User: My target is a DUF1934 domain-containing protein from Paenibacillus.

Target sequence: MTDRAIVTISLRSDIDGEVEENVFQGEWFRKGGTVFILYQEDGEGGGSVRTMIRWRDGELSVTRRGDVESQQKFSAGARHTGHYESEHASFHLETDTRLLIVQFGDLAKAGPSEEQLRPELPMLLIWHYRLLVNDEPTGEFIIRLQAEELLT

Starting minibinder, 93 residues: MSSEQRKGYRLFRRLRGWRSRVLLRLIVRGRAPTPEQAEVFQDYLALVKELNRAFANGEASGEHFEAMKRLIAKAKAAGLDVTELEEALREAE

Folding the sequences together gives this model.
Amino acid sequence: MTDRAIVTISLRSDIDGEVEENVFQGEWFRKGGTVFILYQEDGEGGGSVRTMIRWRDGELSVTRRGDVESQQKFSAGARHTGHYESEHASFHLETDTRLLIVQFGDLAKAGPSEEQLRPELPMLLIWHYRLLVNDEPTGEFIIRLQAEELLT
Amino acid sequence: MSSEQRKGYRLFRRLRGWRSRVLLRLIVRGRAPTPEQAEVFQDYLALVKELNRAFANGEASGEHFEAMKRLIAKAKAAGLDVTELEEALREAE
């Protein structure tokens, strides 16, 4: 496997029990122990938002640019500040992360001790957090992201 | 707390949950609101501040309930999915 691939990204978002699923095409690449996932979503009105997901050493960051400018960070058992901005809305964010799981490679072969040493595809991210928006709790969220190499 | 105050408080809790899910879609899914939707969020912030104060002080009234109804109607007009709030209204009325 090379250090960069075109991937299919499967994203499942559980928002207080209501599930949304989406599929995107994007890029996955690694540099040292850091993983980057890049994809784009078209927004209403013809604009777009580019998303970069960065993972390193148990920390996940999600950055958006375009119609939405935002940044959030996650790590198990920790709280991070972040922000969201768009033309008509701006929010101060805090994420209180309960769980962050990352798995690399064939999930059927995943053991508890060694398979997380080197980033590879397929990749699975699961994180569970509570979100505060302008210091008000909003709810609990479970996000599952799977990246699989697009072969053709 | 009176029967009417309890009905108002239950609607308020449903409104907070609903708003949380709408915000998640904006934030987690990277969506920008329309101007009309942004106005709803601004009105919500002002209203929730007053509702927190009113309920904490035992001062919630029918005017607070009607304010929540107006916000729900505005959210619907802005294209937000208010199905669960309309159900909560039927239960409260």

Where does the binder sit?

Advisor: On a site made mostly of strands. The binder's first helix covers hydrophobic target residues, including I15, Y84, F91, L131 and F141, near the charged E18, E20, E41 and R64. Its second helix meets the target's loop residue H88. All structures and outcomes here are computed predictions about the interface, not measurements.

User: Would R21G with G30W count as affinity maturation?

Advisor: No, predicted affinity stays flat, so the starting design remains the parent, the best design so far. Glycine gives up helix 1's contact with target E18, while the loop tryptophan rests against target R64, which G30 only grazed. A salt bridge appears elsewhere and two hydrogen bonds disappear, so gains and losses may cancel.

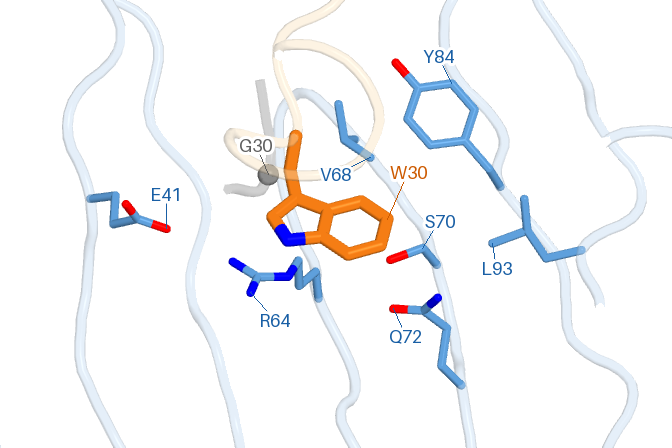
G30W near target R64, V68 and Y84, with the old side chain gray, the new one orange and target residues blue. Throughout, dashed lines are the polar contacts of just the one model drawn; only those that persist from model to model count as bonds in the text.

User: Is the binder worse than the parent after R25Y?

Advisor: No, it is predicted to bind about the same, and the parent stays. R25, in helix 1, forms salt bridges with target E18 and E20, whereas tyrosine finds no lasting partner. New packing by binder L26 and A32 may compensate.

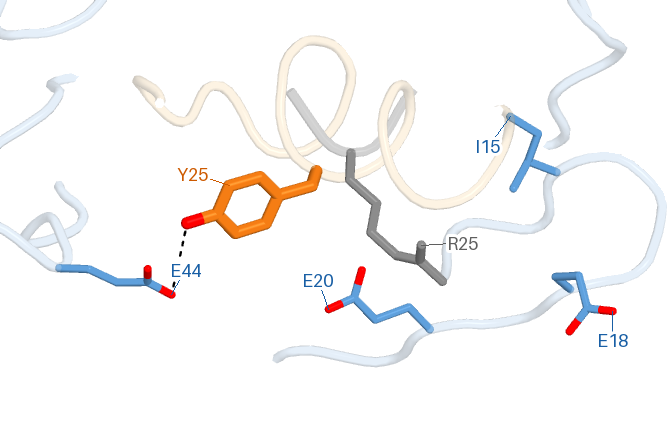
R25Y beside target I15, E18 and E20.

User: Does R25W strengthen binding?

Advisor: Yes, modelled binding strengthens, and this variant becomes the parent. Like tyrosine, tryptophan loses both salt bridges without settling against the target, so its own contacts don't explain the gain. The benefit may be indirect: binder R19 now hydrogen-bonds to the backbone of target P137, and binder S20 reaches target I15 and D16.

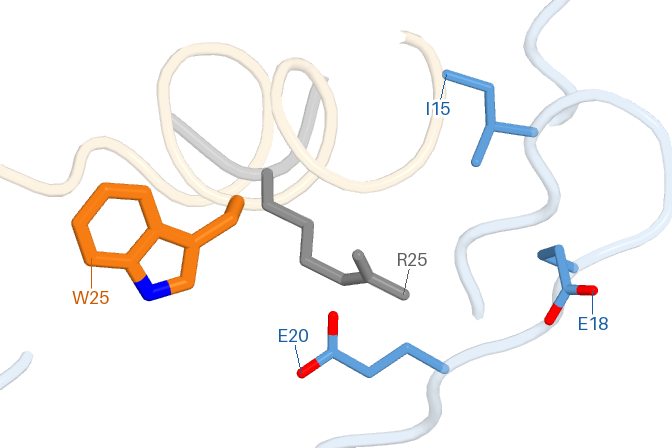
R25W beside target I15, E18 and E20.

User: Would leaving G30Y off the panel mean missing a better binder?

Advisor: No, drop it; predicted binding declines. Where the loop glycine makes little contact, tyrosine lies against target E41, V49 and R64, hydrogen-bonding to both charged residues. However, binder R19 and S20 lose their hydrogen bonds to the target backbone, suggesting that bulk here disturbs the seating of helix 1.

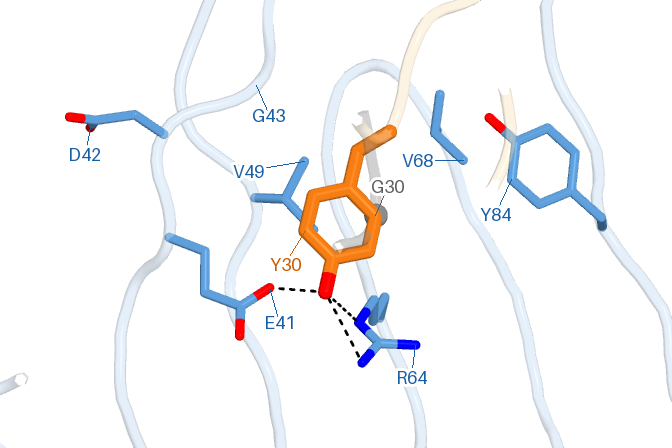
G30Y among target E41, V49 and R64.

User: Would S20R mature affinity?

Advisor: No, it erodes computed affinity. In helix 1, arginine trades serine's hydrogen bond to target D16 for a salt bridge and leans on target T138 instead of I15. Binder L23 loses target V133 and T138, so the longer side chain may displace useful packing.

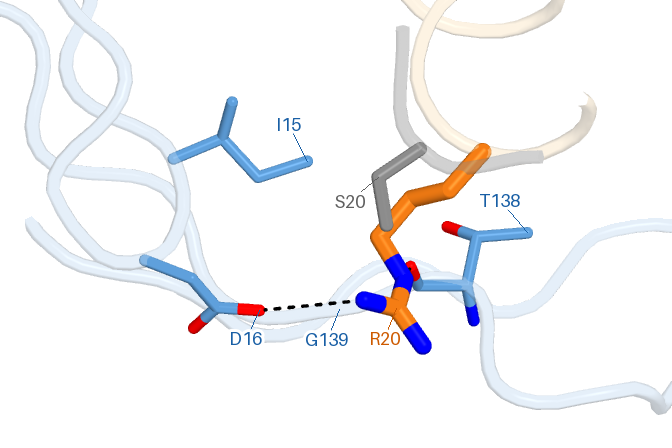
S20R near target I15, D16 and T138.

User: Does a variant with P35T and F41V bind worse than the parent?

Advisor: No, expected binding is about the same, and neither helix 2 replacement is kept. Threonine retains proline's contact with target H88 and adds a hydrogen bond. Valine meets target F91, which phenylalanine only brushed, but binder L45 loses that same ring, perhaps offsetting the gain.

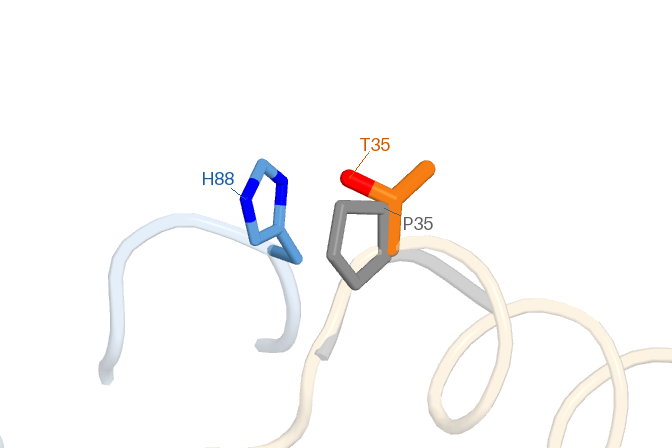
P35T beside target H88.

User: Do I27S and P35T together strengthen binding?

Advisor: No, binding is predicted to weaken. I27, in helix 1, nestles against target Y84, L93 and L131, with its backbone hydrogen-bonded to target R64. Serine exchanges all this for contact with target F141, and the binder shifts. T35 again bonds to target H88. Since P35T also appears in the previous, neutral variant, losing isoleucine is the likelier cause, though it isn't isolated.

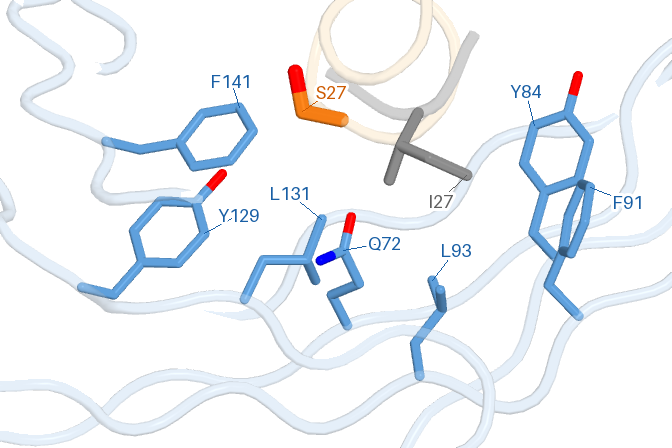
I27S among target Y84, L93, L131 and F141.

User: If I skip R29K with G30K, do I miss a better binder?

Advisor: No, modelled binding declines. R29, in helix 1, forms salt bridges with target E20 and E41 and a hydrogen bond with N22, while K29 hardly reaches E20. In the loop, K30 picks up target E41 but sits near the positive R64. Repulsion, added bulk or the lost arginine contacts could each contribute.

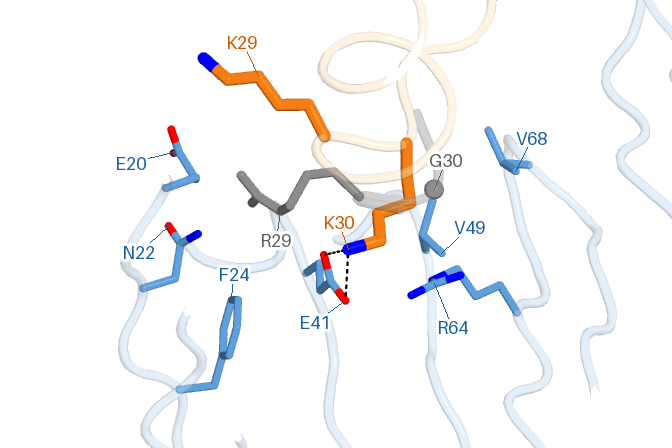
R29K and G30K near target E20, N22, E41 and R64.

User: Is L24G an affinity-maturing replacement?

Advisor: Yes, predicted affinity improves, and it joins R25W in the parent. Leucine rests on target I15, whereas glycine only skims the surface. Its helix 1 neighbors gain contacts, L23 with target F91 and W25 with target S13. Removing the side chain may let the helix settle better, despite glycine's usual cost to helix stability.

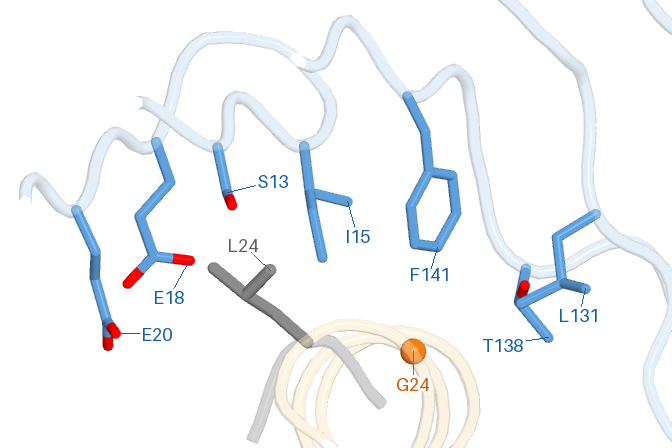
L24G facing target I15, L131, T138 and F141.

User: Is the binder worse after W25R and R29E?

Advisor: No, it is predicted to bind far better, and both carry forward. In the parent, W25 now lies across target S13, I15, E18 and E20. The restored arginine keeps I15 and E20 while hydrogen-bonding to S13 and the backbone of E18, plausibly a good match for this acidic edge. E29 gives up arginine's salt bridges to target E20 and E41 and makes little contact. Neither replacement can take the credit alone.

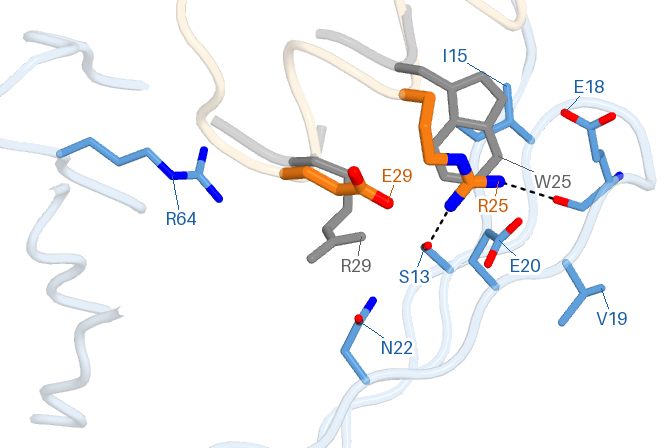
W25R and R29E near target S13, E18, E20 and N22.

User: Does P35L strengthen binding?

Advisor: No, computed binding gets far weaker. Both side chains touch target H88, but binder L26 loses its backbone hydrogen bond to target Y84, and binder E29 approaches the similarly charged target E20. Proline's rigidity may help position helix 2 and the preceding loop.

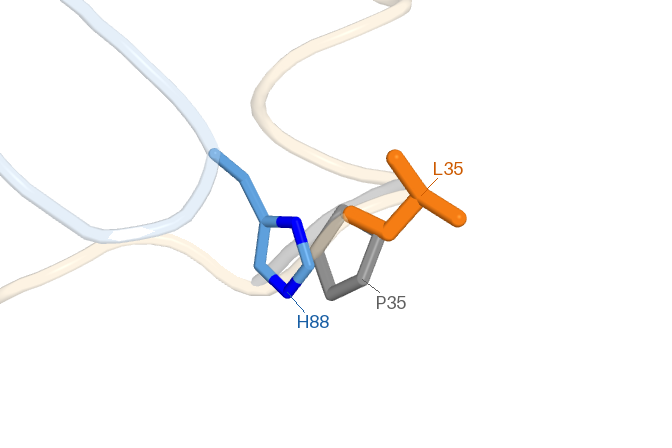
P35L beside target H88.

User: Would omitting A32M mean overlooking a better binder?

Advisor: No, predicted binding falls sharply. The loop alanine sits lightly by target D67, V68, Y84 and S86, while methionine presses against D67 and S86. Binder L26 again loses its bond to target Y84, and binder E29 again nears target E20. A long side chain may push this loop out of place.

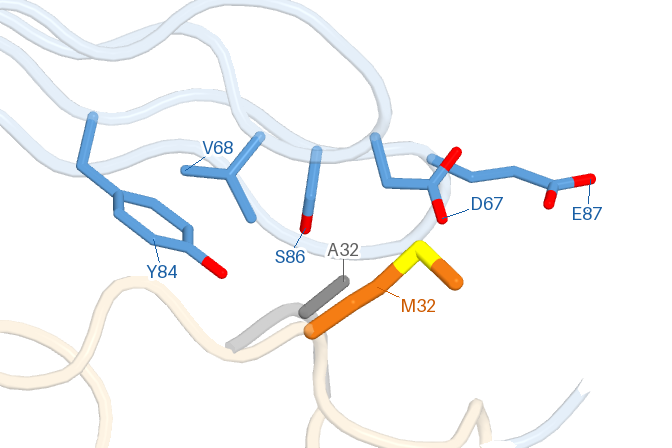
A32M among target D67, V68, Y84 and S86.

User: Would R19F with V28L mature affinity?

Advisor: Yes, expected affinity rises, and both helix 1 replacements enter the parent. F19 loses arginine's hydrogen bonds to target P137 and T138 and has no stable contact. L28 keeps valine's contacts with target F141, I143 and R64 and also reaches I15. Fuller hydrophobic packing is a plausible reason, although the two replacements aren't separated.

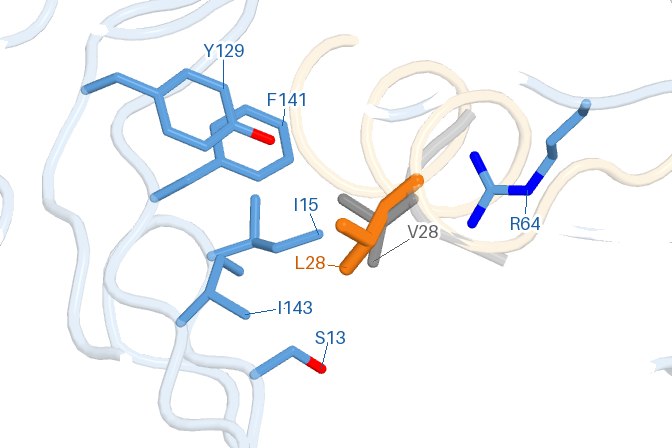
V28L among target I15, R64, F141 and I143.

User: Is a variant with S20R and L28F worse than the parent?

Advisor: No, modelled binding is about the same, so the parent stays. Arginine adds target G139 to serine's contact with T138, and phenylalanine extends leucine's reach to target L11 and S13. Binder L23 loses target V133, as it does with S20R alone, so one replacement might mask the other's effect.

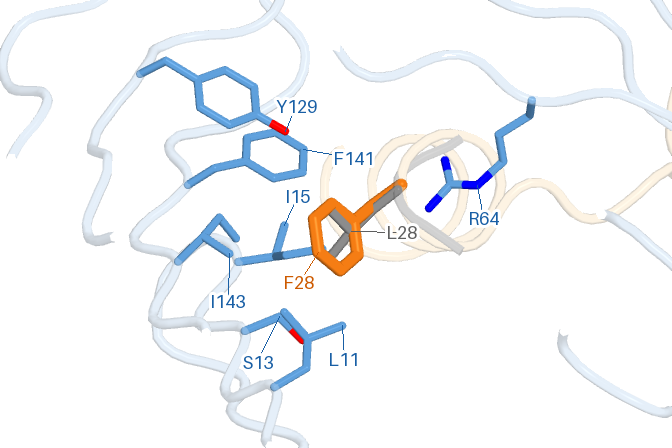
L28F among target L11, S13, I15, F141 and I143.

User: Do I27F and Q42L strengthen binding?

Advisor: No, predicted binding weakens. F27 keeps isoleucine's contacts and adds target F91, which L42 also reaches from helix 2, where glutamine had no steady partner. Meanwhile binder L23 loses F91, and binder S20 and R21 lose target T138 and D16, respectively. Crowding around F91 may be responsible.

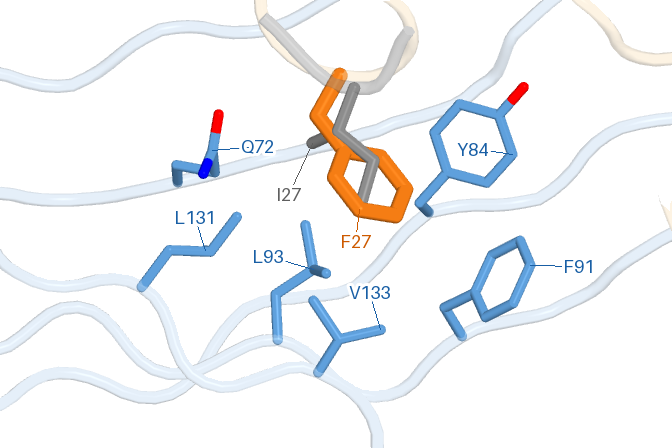
I27F among target Y84, F91, L93 and L131.

User: Which design ranks highest overall?

Advisor: The one carrying R19F, L24G, V28L and R29E, with position 25 back at arginine. It is predicted to bind far better than the start, with a confidently modelled interface.

Its sequence: MSSEQRKGYRLFRRLRGWFSRVLGRLILEGRAPTPEQAEVFQDYLALVKELNRAFANGEASGEHFEAMKRLIAKAKAAGLDVTELEEALREAE

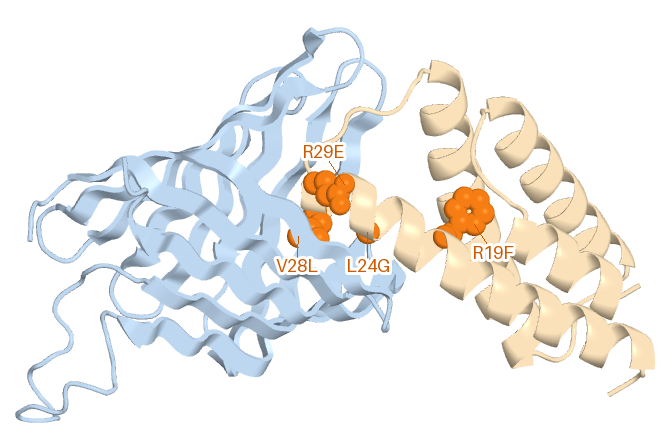
The final complex, with the target pale blue, the binder pale orange and side chains that differ from the start as orange spheres.

User: What does this target want from a binder?

Advisor: The predictions favor medium-sized hydrophobic side chains along helix 1: L23 against target F91 and V133, I27 against Y84, L93 and L131, and L28 against I15, F141 and I143. The binder's backbone at 27 and 28 holds target R64. They also favor glycine over leucine at 24 and, in that setting, arginine at 25 by target E18 and E20, together with glutamate at 29. On helix 2, P35 and A38 meet target H88, while L45 covers target F91 and V133.

They argue most strongly against methionine at 32 and leucine at 35, and also against tyrosine at 30 and arginine at 20. Serine or phenylalanine at 27 and lysines at 29 and 30 look unfavorable too, though only paired replacements support that. Added contacts often come at the cost of existing ones, so the predictions favor keeping binder positions 20, 30 and 32 small.